# Changing a nanobody against a HicA family toxin

The target is an addiction module toxin of the HicA family: MNRLPVISGKELCRTLEKIGYFIDHQTGSHIILRHESPPYRRLTVPDHKEIAKGTLRAIIRQAGLTVEEFKELLL

The starting nanobody, numbered sequentially rather than by an antibody scheme, is: EVQLVESGGGLVQPGRSLTLSCAASGFTVGSYAMGWYRQAPGKQRELVAAIFVIRINYADSVKGRFTISRDNAKNSIYLQMNSLRPEDTALYYCALLPGPNFDFSNDEYYYWGQGTQVTVSS

All structures and binding outcomes here are computed, not measured.

## Trial 1: I54L

I54L is predicted to be unfavorable for binding. In the binder's CDR2, I54 rests against target E68, E69 and E72. The leucine variant cannot be placed reliably, so its contacts are unknown, but the branching of this side chain may matter. The starting sequence remains the working design.

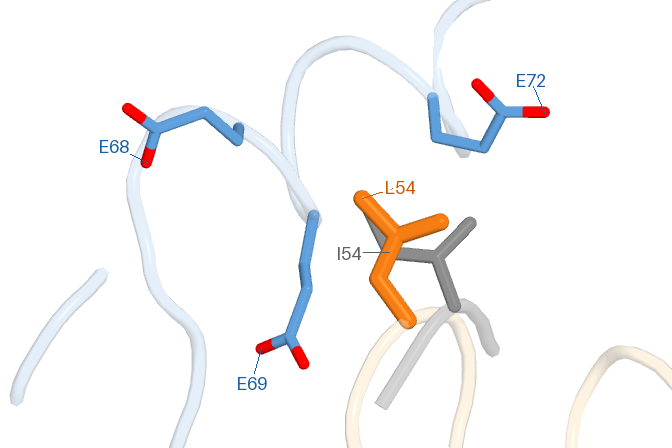
I54L beside target E68, E69 and E72, with the old side chain gray, the new one orange and target residues blue. Dashes in these pictures mark polar contacts in a single prediction; the text follows the consensus of the predictions, so the two can differ.

## Trial 2: Y32F/F52V

Checked in silico, Y32F/F52V looks like a downgrade. Binder Y32 in CDR1 hydrogen-bonds to target E36, while F52 in CDR2 lies against target I19 and L65. The variant has no dependable pose; losing either the hydroxyl or the hydrophobic bulk could be responsible. Neither change is kept.

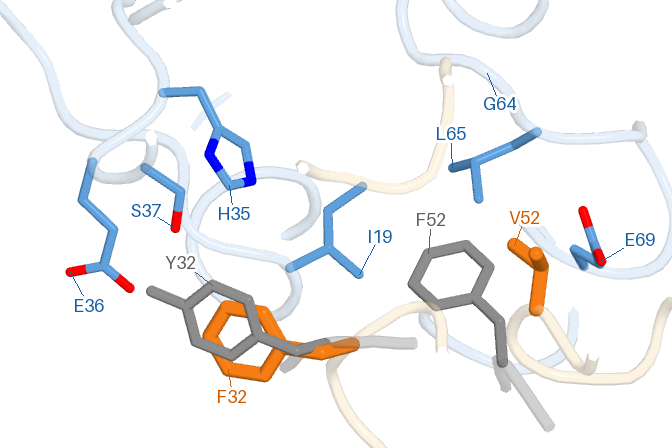
Y32F/F52V with target residues including I19, E36 and L65.

## Trial 3: Y32N/I54Y

Set against the working design, Y32N/I54Y is about equal in predicted binding. Binder N32 hydrogen-bonds to target S37 instead of E36, and Y54 retains only E72 of the isoleucine's target partners.

The pose shifts, bringing binder P100, Y109 and Y111 against target G64, P39 and P38, respectively. Binder V53 leaves target E69 and E72, and P100 leaves target Y21. Gains and losses may cancel, and the working design stands.

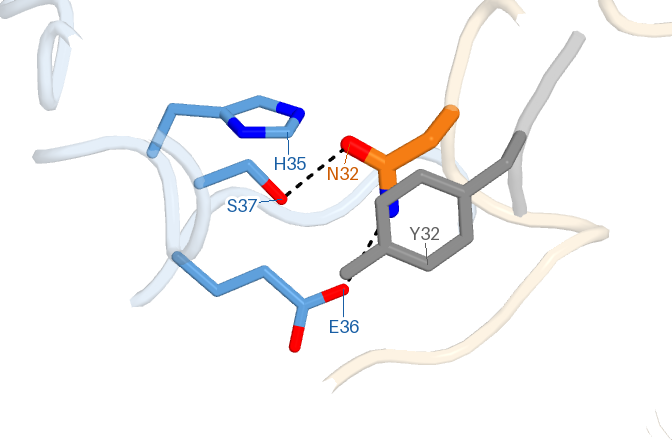
Y32N beside target H35, E36 and S37.

## Trial 4: Y32K/F52T

With Y32K/F52T, predicted binding drops. Lysine could in principle replace the tyrosine's hydrogen bond to target E36 with a salt bridge, but no reliable pose supports this. Small, polar threonine is probably a poor substitute for phenylalanine against target I19 and L65. The pair is discarded.

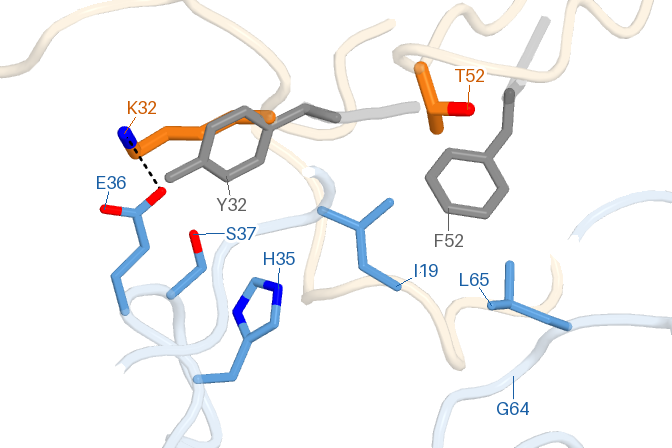
Y32K/F52T with target residues including I19, E36 and L65.

## Trial 5: R55Q/N101Y

For R55Q/N101Y, modelled binding deteriorates relative to the working design. Binder R55 in CDR2 lies against target E69, forms a salt bridge with it and hydrogen-bonds to the target's G64 backbone. Binder N101 in CDR3 touches target R41 and G64. Lost charge or added bulk could hurt, but the variant's placement is uncertain, and neither change is retained.

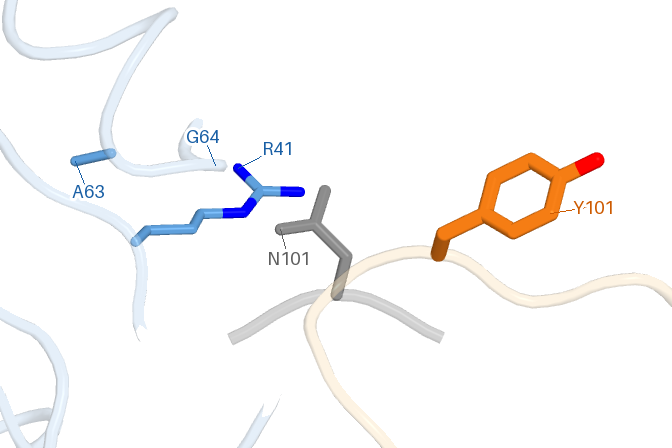
N101Y laid onto the earlier design's pose, near target R41, A63 and G64.

## Trial 6: F52Y/Y109L

The computed effect of F52Y/Y109L on binding is unfavorable. F52Y adds a hydroxyl to the ring facing hydrophobic target I19 and L65, while Y109L removes a CDR3 ring from target P38. Burying a polar group can be costly, and aromatic rings suit proline, but without a trustworthy pose both explanations are tentative. The pair is set aside.

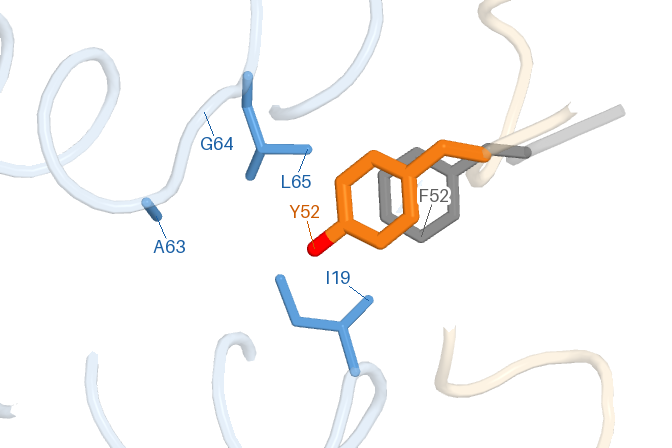
F52Y near target I19, A63, G64 and L65.

## Trial 7: R55I/Y109F

In silico, R55I/Y109F looks like a step down. Phenylalanine preserves the ring that meets target P38, whereas isoleucine cannot reproduce the arginine's polar bonds to target E69 and G64. R55I is the likelier cause on chemical grounds, although no clear pose emerges and the changes are not separated. Both are dropped.

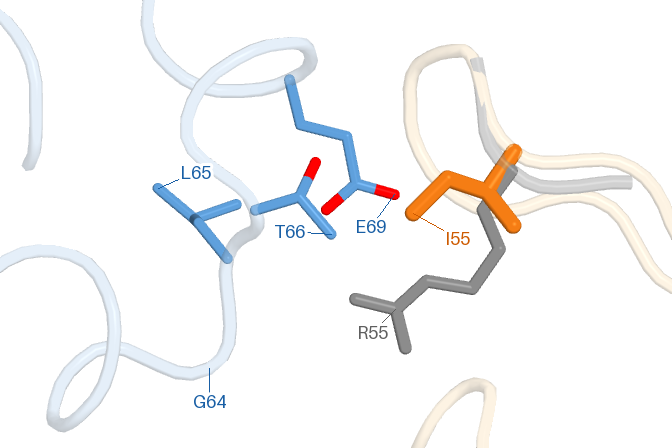
R55I laid onto the earlier design's pose, near target G64, L65, T66 and E69.

## Trial 8: T28H

The T28H variant is indistinguishable from the working design in predicted binding. Neither threonine nor histidine at this CDR1 position makes lasting contact with the target, which probably explains the result. The working design keeps threonine.

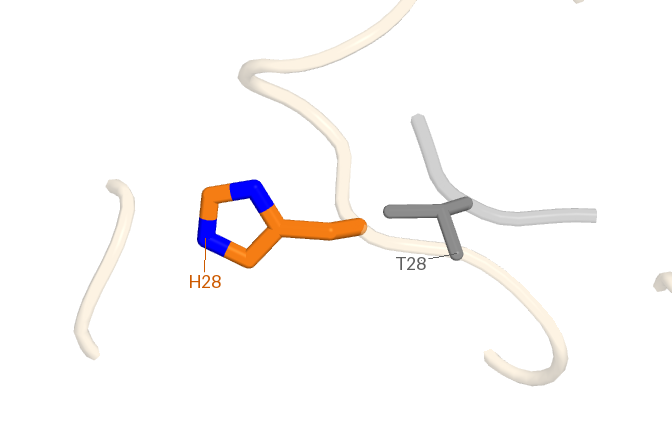
T28H, with no target residue close enough to be drawn.

## Trial 9: R55V

Given R55V, computed binding falls. Valine is short and uncharged, unable to form the salt bridge to target E69 or the side-chain hydrogen bond to the target's G64 backbone. The variant has no convincing pose, but this single change suggests that those interactions matter. Arginine stays.

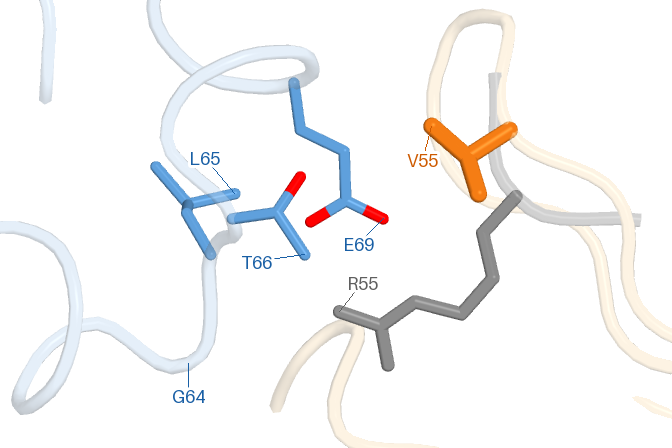
R55V beside target G64, L65, T66 and E69.

## Trial 10: Y32S

With Y32S, predicted binding is essentially unchanged. Binder S32 hydrogen-bonds to target S37 instead of E36, and the pose moves. Binder S31 trades its bond to the target's K18 backbone for bonds to target H35 and E36, while binder V53 moves from target E69 and E72 to I19. The exchange appears even, and the change is not adopted.

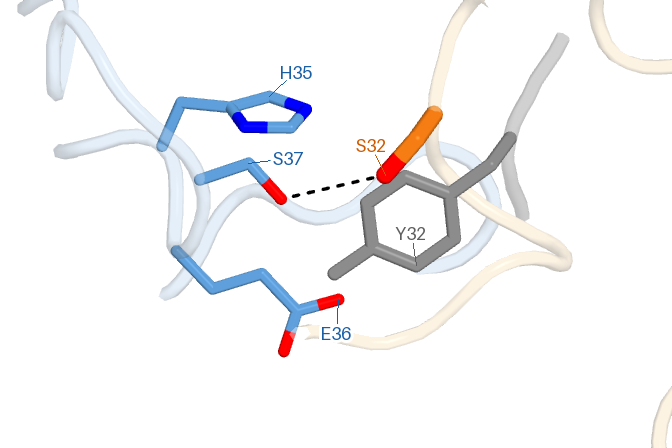
Y32S beside target H35, E36 and S37.

## Trial 11: F52V/R55S

F52V/R55S has an unfavorable predicted effect on binding. Valine offers less surface to target I19 and L65, and serine lacks the reach and charge to pair with target E69. The new contacts cannot be established, but the result agrees with earlier replacements at these binder positions. Neither change is kept.

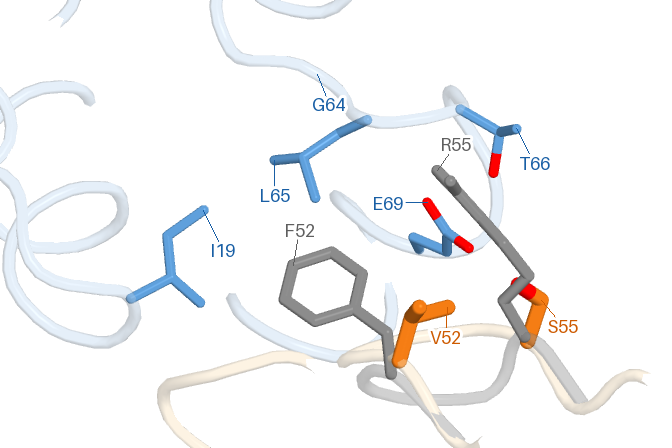
F52V/R55S laid onto the earlier design's pose, near target I19, G64, L65, T66 and E69.

## Trial 12: Y32N

Checked in silico, Y32N alone looks like an upgrade. Binder N32 hydrogen-bonds to target S37 instead of E36. In the shifted pose, the binder's P98 backbone bonds to target R41, and binder P100 and Y109 meet target G64 and P39. Binder S31 loses the target's K18 backbone, and V53 loses target E69 and E72.

Serine also reaches target S37 without a benefit, so the added CDR3 contacts are the more plausible explanation. The result also suggests that I54Y offsets the gain in trial 3. Y32N enters the working design.

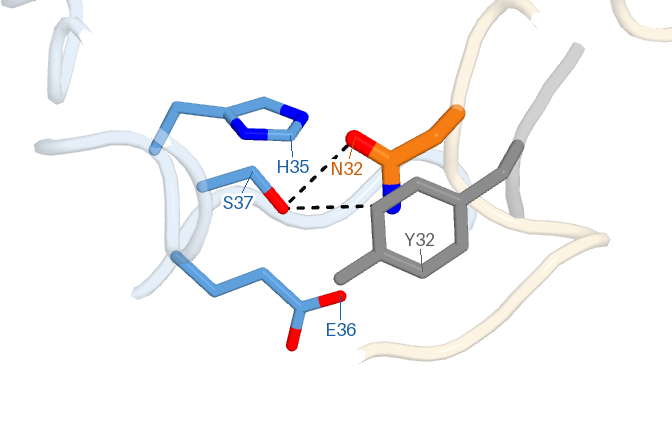
Y32N with target H35, E36 and S37.

## Trial 13: T28H/V53W

Set against the working design, T28H/V53W is far superior in predicted binding. Binder T28 now grazes target E36, and H28 hydrogen-bonds to it. Binder V53 only brushes target I19 and L73, whereas W53 lies against E72 and L73 on a target helix and hydrogen-bonds to its E69 backbone. Binder S31 also gains bonds to target H35 and E36.

Tryptophan plausibly fills space that valine leaves open, and histidine may reach farther than threonine. T28H alone is neutral in trial 8, but that precedes the pose shift, so the credit cannot be divided. Both changes are carried forward.

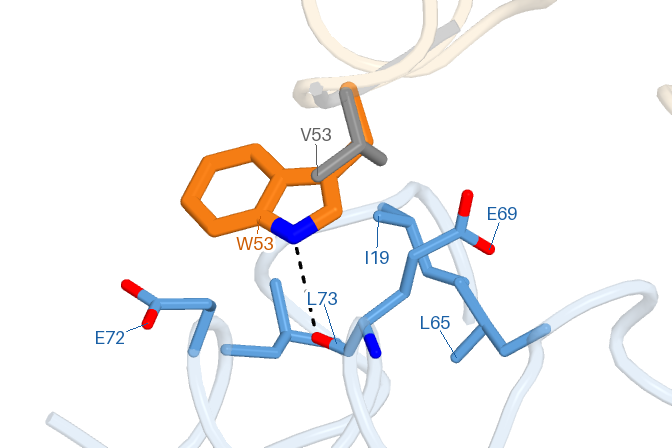
V53W among target I19, L65, E69, E72 and L73.

## Trial 14: F52W/N57D

With F52W/N57D, modelled binding drops. Binder W52 keeps target I19 and L65 and adds G64, while CDR2 position 57 has no persistent target contact before or after. Binder W53 gains target I19, but S31 loses its bond to target E36. The larger ring may disturb the fit, or the added negative charge may be unwelcome in a loop facing glutamates. The pair is discarded.

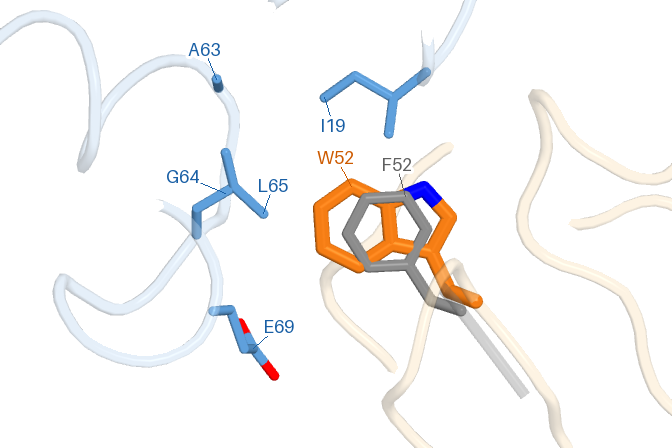
F52W among target I19, A63, G64, L65 and E69.

## Trial 15: F52W/I54L

For F52W/I54L, predicted binding deteriorates sharply. Binder W52 again adds target G64, while L54 keeps target E72 but loses E69. Binder R55 also stops resting against target E69. Target E36 gains hydrogen bonds from binder N32 and the H28 backbone, but loses its bond from S31.

Poorer packing around target E69 may explain the decline, consistent with I54L being unfavorable alone. Neither change is retained.

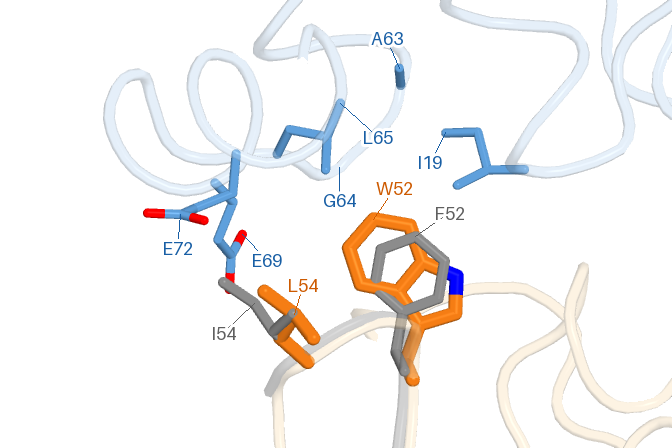
F52W/I54L with target residues including I19, G64, L65, E69 and E72.

## Trial 16: P100Y

P100Y is computed to be unfavorable for binding. Binder P100 in CDR3 touches target G64; tyrosine reaches target A63 as well, but binder F52 loses target I19. That hydrophobic contact may be worth more than the new one, or proline's rigidity may help shape the loop. Proline stays.

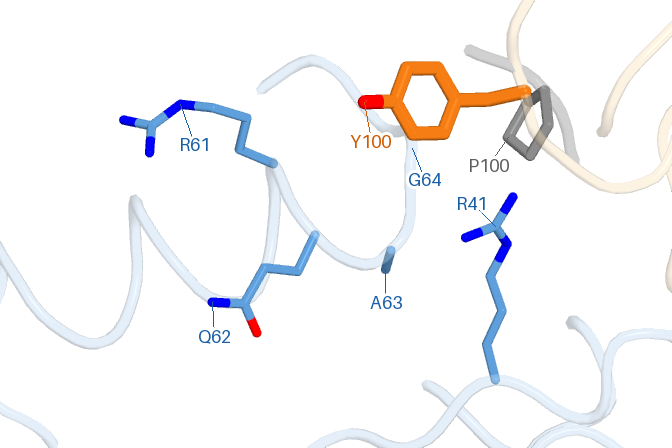
P100Y near target R41, R61, Q62, A63 and G64.

## The resulting design: T28H/Y32N/V53W

The best design overall carries T28H/Y32N/V53W: EVQLVESGGGLVQPGRSLTLSCAASGFHVGSNAMGWYRQAPGKQRELVAAIFWIRINYADSVKGRFTISRDNAKNSIYLQMNSLRPEDTALYYCALLPGPNFDFSNDEYYYWGQGTQVTVSS

It is predicted to bind far better than the start, with moderate confidence in the modelled interface.

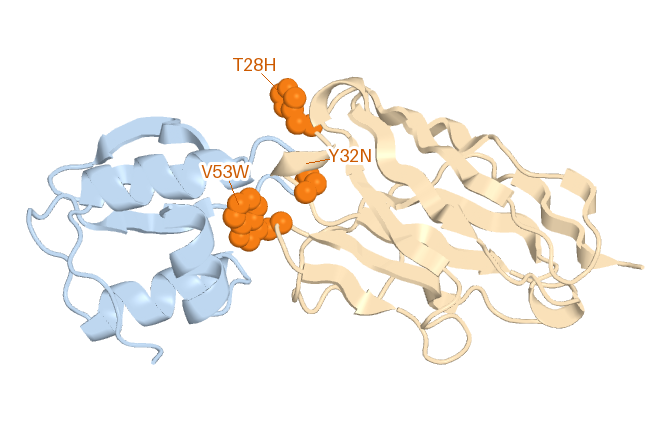
The whole final complex, with the target pale blue, the binder pale orange and the side chains of T28H/Y32N/V53W as orange spheres.

## What this target wants from a binder

In the binder's CDR2, the predictions favor phenylalanine at 52 against target I19 and L65, a broad tryptophan at 53 against target E72 and L73, and β-branched isoleucine at 54 against target E69 and E72. At 55, they favor a long, positive arginine that reaches target E69 and the G64 backbone.

In CDR1, they favor hydrogen-bonding side chains facing the target's H35–S37 stretch: asparagine at 32, the original serine at 31 and histidine at 28, whose benefit is seen only together with W53. In CDR3, binder P98 bonds through its backbone to target R41, P100 and N101 meet target G64, and aromatic Y109 and Y111 cover target P39 and P38.

The predictions argue against replacing binder R55 with a shorter neutral residue, and against I54L or P100Y. Every variant replacing binder F52 also fares worse, although each carries a second change. Extra bulk appears useful only where the surrounding fit is preserved.